# A minibinder against a Flavobacteriales HPt domain

The target is a protein from Flavobacteriales that contains an HPt (histidine phosphotransfer) domain.

Target sequence: MDRHYDLTYLNQVFHGNESMVQEIVKLFLSQGPQFGQDMNACVRQSRWSDLHPLAHKLKSSVNMLGMAGLVPLVLDIERISKFEEEPSRLPELVSSLTADMEVACKALSQDLSEAMAGRTLPSNGLRRA

Starting design, an 88-residue minibinder: NPPPIDSYEVYVIILAQLRVHRGGGILSLKDINKVYKFVEERFKGDKELVKEVFDILSEISKAKTAGDEEKAKELENEAEELIKEFAQ

A model of the two together, with the target as the first chain:
Amino acid sequence: MDRHYDLTYLNQVFHGNESMVQEIVKLFLSQGPQFGQDMNACVRQSRWSDLHPLAHKLKSSVNMLGMAGLVPLVLDIERISKFEEEPSRLPELVSSLTADMEVACKALSQDLSEAMAGRTLPSNGLRRA
Amino acid sequence: NPPPIDSYEVYVIILAQLRVHRGGGILSLKDINKVYKFVEERFKGDKELVKEVFDILSEISKAKTAGDEEKAKELENEAEELIKEFAQ
């Protein structure tokens, strides 16, 4: 069963304070997708030394939000950009990350909107068929 | 042993608290201290800076509770500048 996100960790950080968890979600939704665009620019320009710190920061955010489906992609991008082993793989990896992140962010954004309308923000975003 | 957290996580955790305050909310001193303990137990970097920033978060809470929005804004600006060290 694939999950778009899992907020269990953030609920531990903030001891169940939902407004704090919502602020982390809002921060990521406002900034997270831009990581993919910036990474694409680095790939097009072969700027591996700039790509690595972007992947590192995104890894932190992905782990905080429990976006397990994104973790392998981010780890590969981080490793390849750091050691420059097979950088020809980076365009496909960044493209896949961007596409998968857009899906996860859409699910999270929909759930956040419902939570702000008075429903509880779910602990995870299970994929539908 | 709780797993460690990195500098960028600390940055995001503190920034989220600042955004609650800037948005007109007031975090209780109890809630601020709970998050401080979570971070302090897991962050292996500059714990003195973490304590300094969380002390400022507590002072923001006190200022907002007293209705002193100008002091709260100055403290929020100070905290936002300090946490840039975690976002490196």
């Amino acid at each position: 069963m694939d999950r778009h996100y899992d907020l269990t960790y953030l609920n531990q950080v903030f001891h169940g304070n939902e407004s704090m968890v919502q602020e982390i979600v809002k921060l990521f939704l406002s900034q997270g997708p831009q990581f993919g665009q910036d990474m694409n620019a680095c790939v097009r320009q072969s700027r591996w030394s700039d790509l690595h710190p972007l992947a590192h920061k995104l890894k932190s955010s992905v782990n905080m939000l429990g976006m397990a489906g994104l973790v392998p992609l981010v780890l590969d991008i981080e490793r390849i950009s750091k050691f420059e082993e097979e950088p020809s793989r980076l365009p496909e990896l960044v493209s896949s990350l961007t596409a998968d992140m857009e899906v996860a962010c859409k699910a999270l954004s929909q759930d956040l909107s419902e939570a702000m309308a008075g429903r509880t923000l779910p602990s995870n975003g299970l994929r539908r068929a | 042993n709780p797993p460690p957290i990195d500098s960028y996580e600390v940055y995001v955790i503190i920034l989220a608290q600042l955004r609650v305050h800037r948005g007109g909310g007031i975090l209780s001193l109890k809630d601020i201290n709970k998050v401080y303990k979570f971070v302090e137990e897991r962050f292996k970097g500059d714990k003195e800076l973490v304590k300094e920033v969380f002390d400022i978060l507590s002072e923001i809470s006190k200022a907002k509770t007293a209705g002193d929005e100008e002091k709260a804004k100055e403290l929020e600006n100070e905290a936002e500048e300090l946490i840039k060290e975690f976002a490196q």

The site is mostly helical. Target Tyr9, Val13, Phe14, Met20, Ile24, Leu27 and Met64 offer hydrophobic surface, interspersed with polar residues such as His15, Glu23, Lys57 and Ser60. The binder meets it mainly with helices 1 and 2. All structures and outcomes here are computed, not measured.

Each mutant is built on the working design, the best one so far, and compared with it. Substitutions always refer to the binder.

## The terminal loops and helix 2

With D6Y, computed binding goes down sharply. Binder Asp6, in the loop before helix 1, hydrogen-bonds to target Ser60, whereas the tyrosine mutant cannot be placed reliably on the target. A bulky ring is probably a poor substitute for a short carboxylate accepting a bond from a hydroxyl.

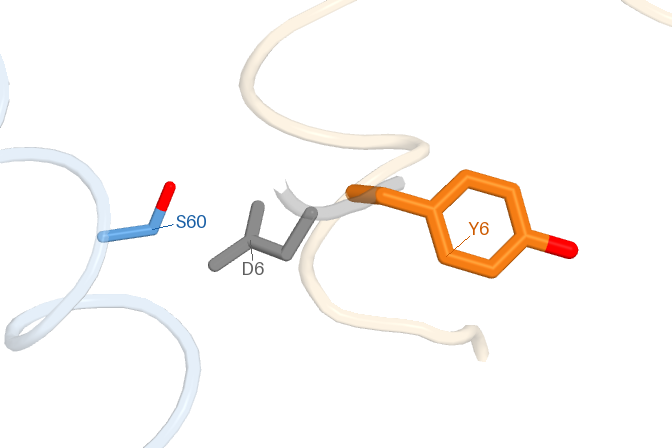
D6Y beside target Ser60, with the old side chain in gray, the new one in orange and the target in blue. Throughout, dashed lines are the polar contacts of just the one model drawn; the discussion ignores those that don't recur across predictions.

K34Q leaves computed binding about where it was. Lysine and glutamine both lie against target His15 from helix 2, so this contact seems not to need a positive charge. Binder Val20 also picks up target Glu23, without evident benefit, and Lys34 stays.

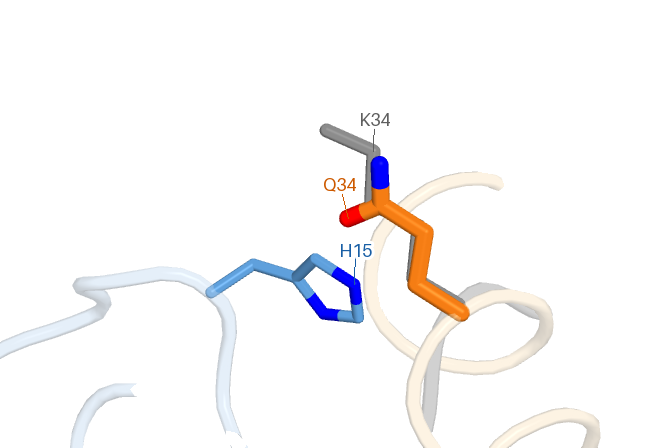
K34Q next to target His15.

The pair F38K and Q88M underperforms badly in silico. Binder Phe38, on helix 2, rests against target Tyr9, Gln12 and Val13, while the terminal Gln88 only grazes target Lys57. The mutant has no dependable binding mode. Exchanging a well-seated ring for a flexible, charged chain is the likelier cause, although the two substitutions are not separated.

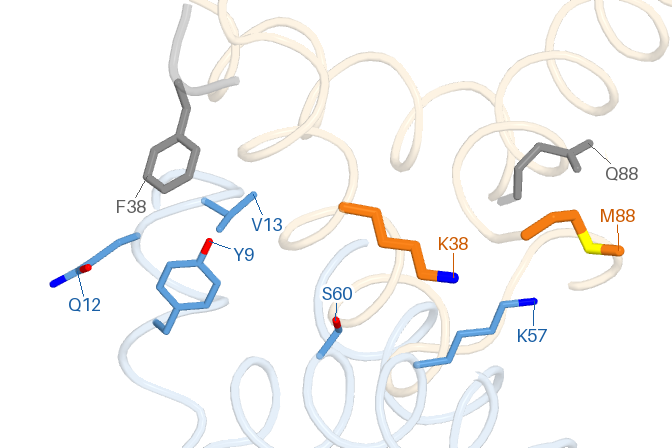
F38K and Q88M laid onto the earlier design's pose, with target Tyr9, Gln12, Val13, Lys57 and Ser60.

## Helix 1 and the neighbouring positions

Q17M is predicted to be harmless but no help. Either side chain reaches from helix 1 to target Met20, and binder Ala16 gains a contact with target Glu23. Extra hydrophobicity apparently buys little here, so the starting sequence remains the working design.

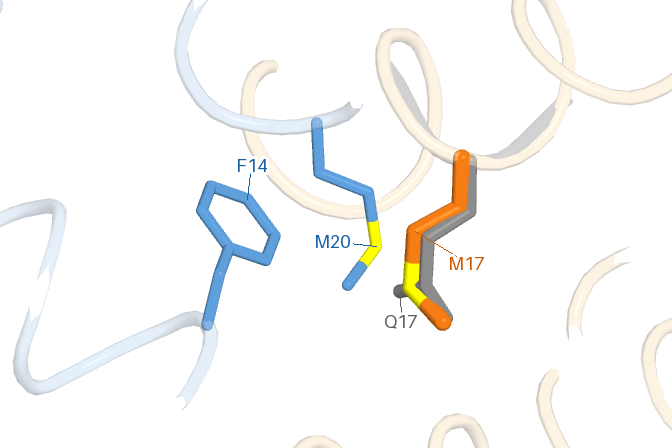
Q17M with target Phe14 and Met20.

On making Y8W, the modelled interface improves. Binder Tyr8, on helix 1, lies against target Lys57 and Ser60. Tryptophan keeps both contacts and adds a hydrogen bond to target Ser61, while binder Ala16 again meets target Glu23. The indole plausibly suits this spot because it offers a broad face to the lysine's aliphatic stem together with an NH donor. Trp8 enters the working design.

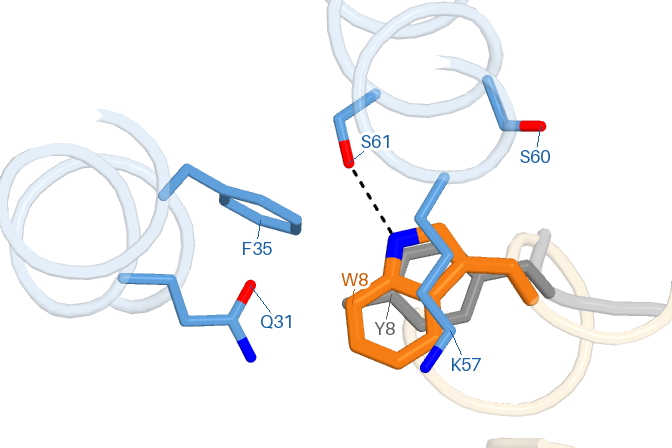
Y8W among target Gln31, Phe35, Lys57, Ser60 and Ser61.

Together, I5Q and V35I are predicted to be very harmful. Binder Ile5, in the first loop, only brushes target Tyr9, and Val35 on helix 2 sits against target Phe14. Neither replacement holds a consistent contact.

The rest of the interface shifts too. Binder Arg19, Leu27 and Lys34 lose contact with target Leu27, Met20 and His15 respectively, while binder Val20, His21 and Phe38 find new partners. The extra methyl group at position 35 may disturb a close fit, but Gln5 could also be responsible.

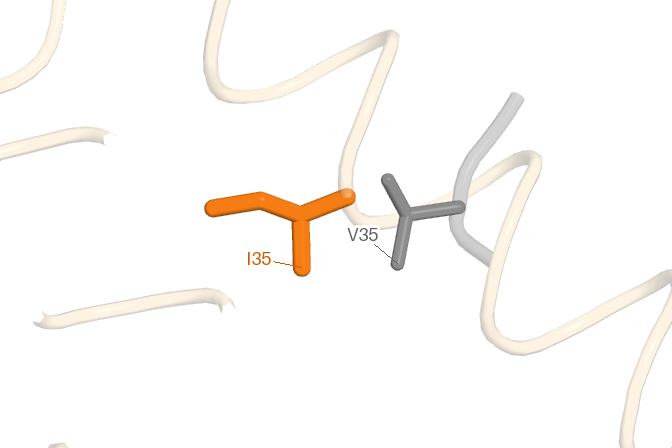
V35I with the old binder laid onto the new pose, where no target residue is close enough to be drawn.

The mutant carrying V12N and F38H outperforms the working design in silico. On helix 1, binder Val12 gives up its hydrophobic contacts with target Ile24 and Met64, and asparagine instead hydrogen-bonds to target Gln31. Binder His38 stays against target Tyr9 and Val13, no longer touching Gln12, and adds a hydrogen bond to that tyrosine. Binder Trp8 now reaches target Gln31, while Ile13 loses target Val13.

Well-placed polar groups appear to repay the lost hydrophobic contact, and histidine, unlike lysine, preserves a flat ring at position 38. Neither substitution can be credited alone, and both are carried forward.

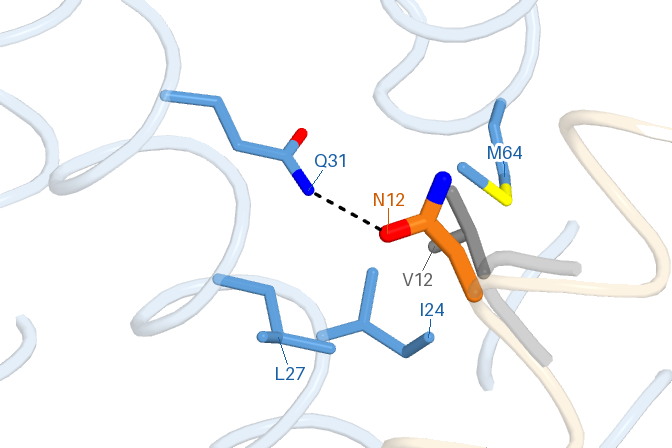
V12N with target Ile24, Leu27, Gln31 and Met64.

Combining W8Q with A87Q makes the modelled interface deteriorate severely. By now binder Trp8 touches target Gln31, Phe35, Lys57 and Ser60 and bonds to Ser61, while Ala87 on helix 4 makes a backbone hydrogen bond to target Lys57. No trustworthy complex emerges for the mutant. Glutamine can donate a hydrogen bond but cannot cover the indole's surface, which is a likely explanation, though Gln87 may contribute.

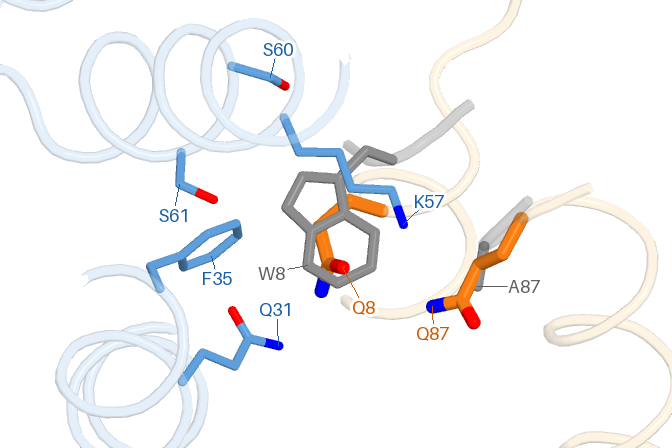
W8Q and A87Q laid onto the earlier design's pose, with target Gln31, Phe35, Lys57, Ser60 and Ser61.

## Helix 1 opposite target Glu23 and Ile24

A16E with Q17M is predicted to bind far more weakly. Binder Ala16 nestles against target Glu23 and Ile24, and Gln17 against target Met20, but the mutant's placement is uncertain. Since Q17M alone made little difference earlier, suspicion falls on Glu16, which would bring both bulk and a like charge close to target Glu23.

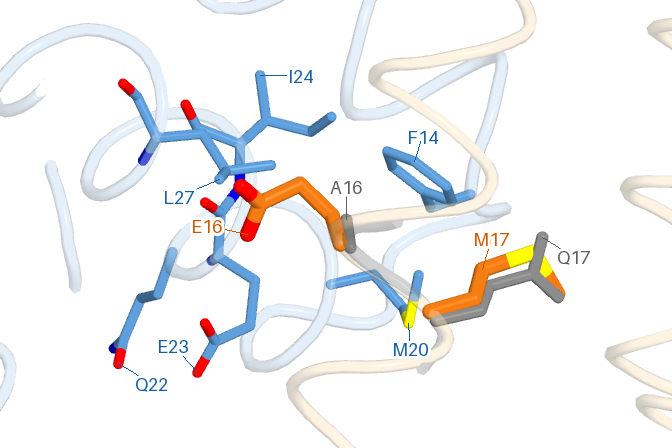
A16E and Q17M laid onto the earlier design's pose, with target Phe14, Met20, Gln22, Glu23, Ile24 and Leu27.

A16Q on its own also sends computed binding steeply down. Alanine's fit against target Glu23 and Ile24 again gives way to a model with no reliable docking. Glutamine is neutral, so charge repulsion cannot be the whole story at this position, and size is the simpler inference.

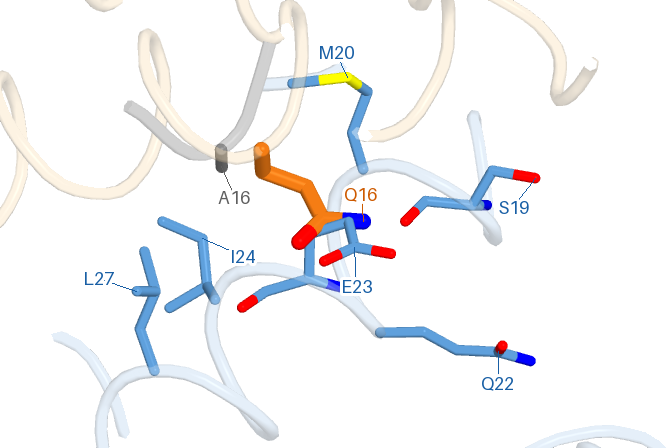
A16Q laid onto the earlier design's pose, with target Ser19, Met20, Gln22, Glu23, Ile24 and Leu27.

W8I and R19L together underperform by a wide margin in silico. Binder Ile8 retains target Lys57 and Ser60 but loses Gln31, Phe35 and the bond to Ser61. Further along helix 1, Leu19 touches target Glu23 and Leu27 as arginine did, but cannot form its salt bridge with Glu23.

The hydrogen bonds from binder Asn12 and Ala87 also disappear, as does the contact of Ala16 with target Glu23, although binder Ile13 regains target Val13. Aliphatic contact seems insufficient to replace these more specific interactions, but the blame cannot be divided between the substitutions.

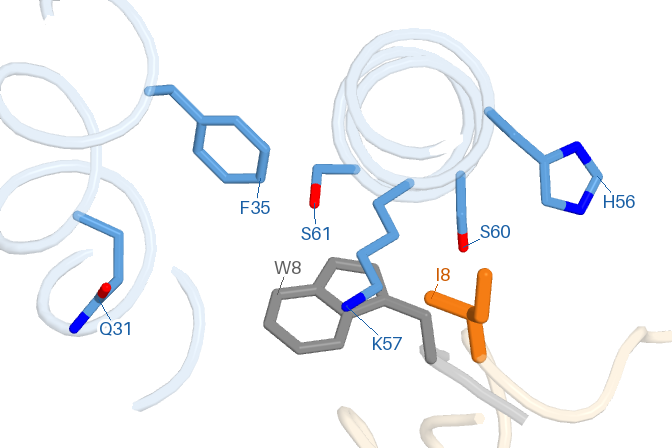
W8I with target Gln31, Phe35, His56, Lys57, Ser60 and Ser61.

A16M is predicted to be strongly harmful. Methionine keeps target Ile24 and reaches Phe14, but leaves Glu23, and binder Arg19 also loses its packing against that glutamate. Acidic, neutral polar and hydrophobic replacements have now all fared poorly, suggesting that the helix lies too close to the target here for a long side chain. Ala16 stays.

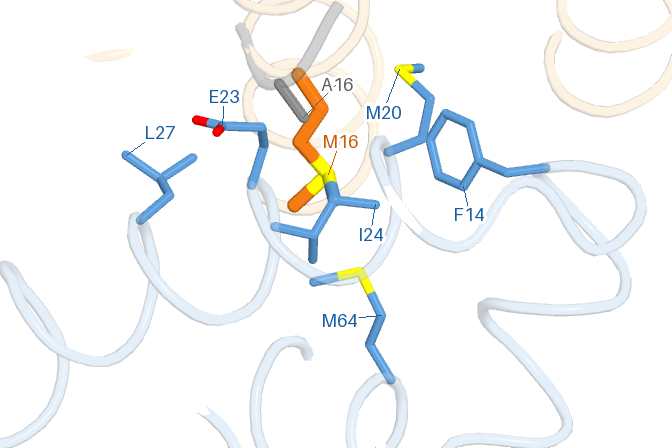
A16M among target Phe14, Met20, Glu23, Ile24, Leu27 and Met64.

## Along helix 1 and out to the rim

Q17M, now made alone on the current working design, leaves the modelled interface essentially unchanged. Methionine touches target Met20 just as glutamine does. This strengthens the case against Glu16 in the earlier pair, but gives no reason to replace binder Gln17.

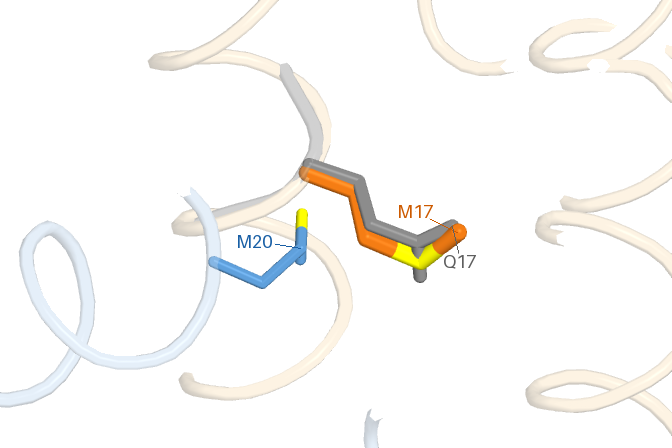
Q17M beside target Met20.

With L15N, computed binding holds roughly steady. Asparagine maintains the contact from helix 1 to target Leu27, and binder Asn12, Ile13 and Val35 gain target Met64, Val13 and Met20 respectively. The contacts do not explain why these additions bring no advantage. Position 15 evidently need not be hydrophobic, though Leu15 is retained.

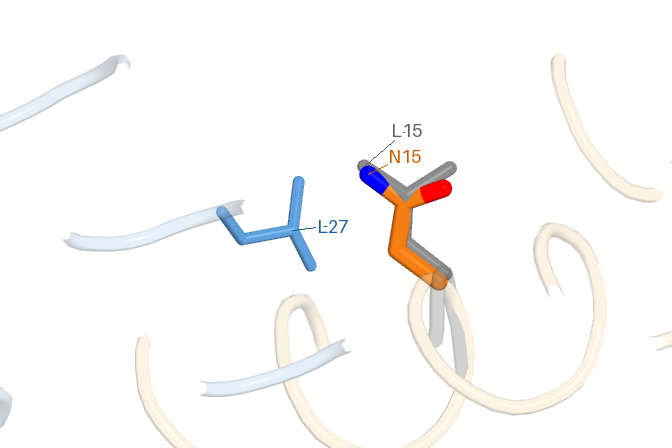
L15N beside target Leu27.

The E9S and N12D mutant is predicted to bind more weakly. Binder Glu9, on helix 1, hydrogen-bonds to target Tyr9 and lies against Met64, whereas the shorter serine bonds to target Ser60 through both backbone and side chain. Binder Asp12 touches target Met64 but lacks asparagine's bond to Gln31.

Binder Trp8 also loses target Gln31, Phe35 and Ser61, while Ile13 regains target Val13. The new bonds apparently fail to make up for a less well-seated indole and the lost polar links. Either substitution could be the cause, and neither is kept.

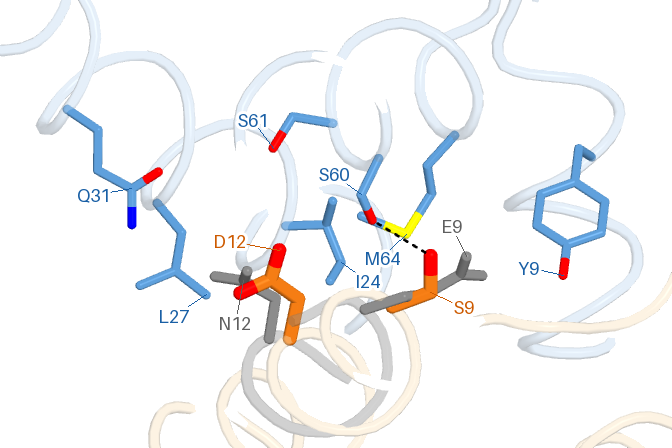
N12D and E9S with target Tyr9, Ile24, Leu27, Gln31, Ser60, Ser61 and Met64.

K34R with Q88H makes no appreciable difference in silico. Binder Arg34 lies against target His15 as lysine does, and His88, like glutamine, only skims target Lys57. Both positions seem tolerant, and the working design stands.

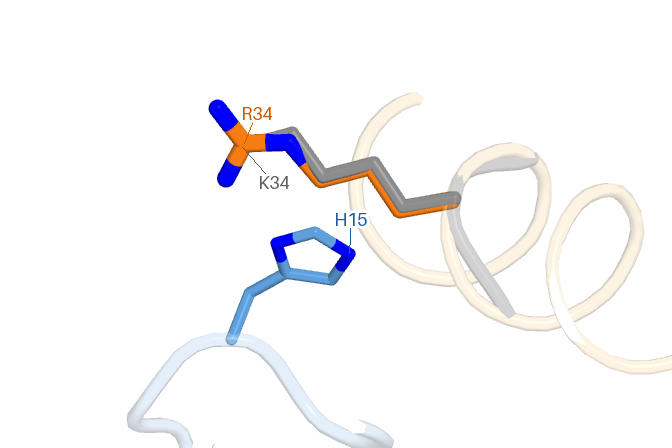
K34R next to target His15.

## The interface as a whole

The best design carries Y8W, V12N and F38H. It is predicted to bind far more tightly than the starting design, with a confidently modelled interface.

Final sequence: NPPPIDSWEVYNIILAQLRVHRGGGILSLKDINKVYKHVEERFKGDKELVKEVFDILSEISKAKTAGDEEKAKELENEAEELIKEFAQ

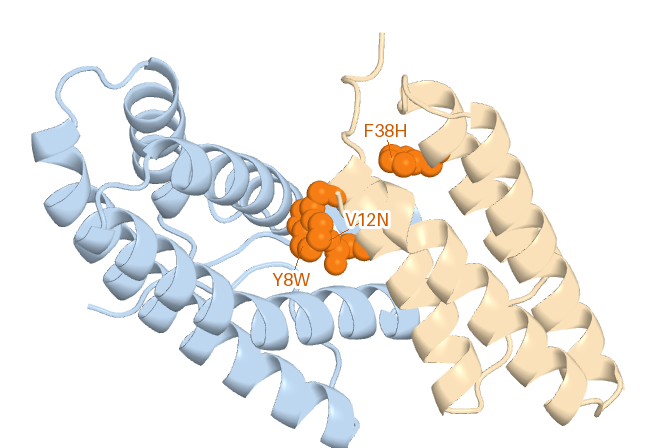
The whole final complex, with the target in pale blue, the binder in pale orange and the side chains changed by Y8W, V12N and F38H as orange spheres.

The predictions favor a large aromatic donor at binder position 8, where tryptophan spans target Gln31, Phe35, Lys57 and Ser60 and bonds to Ser61. They also favor a very small residue at position 16, against target Glu23 and Ile24, and aspartate over tyrosine at position 6, beside target Ser60.

With less certainty, because the evidence comes from paired substitutions, they favor Asn12 for target Gln31, Glu9 and a polar ring at position 38 for target Tyr9, Arg19 for target Glu23, and Val35 for target Phe14. Binder positions 15, 17 and 34 accept the alternatives tried. The main things to avoid are long side chains at position 16, loss of the rings at 8 and 38, and trading the salt bridge or established hydrogen bonds for hydrophobic contact alone.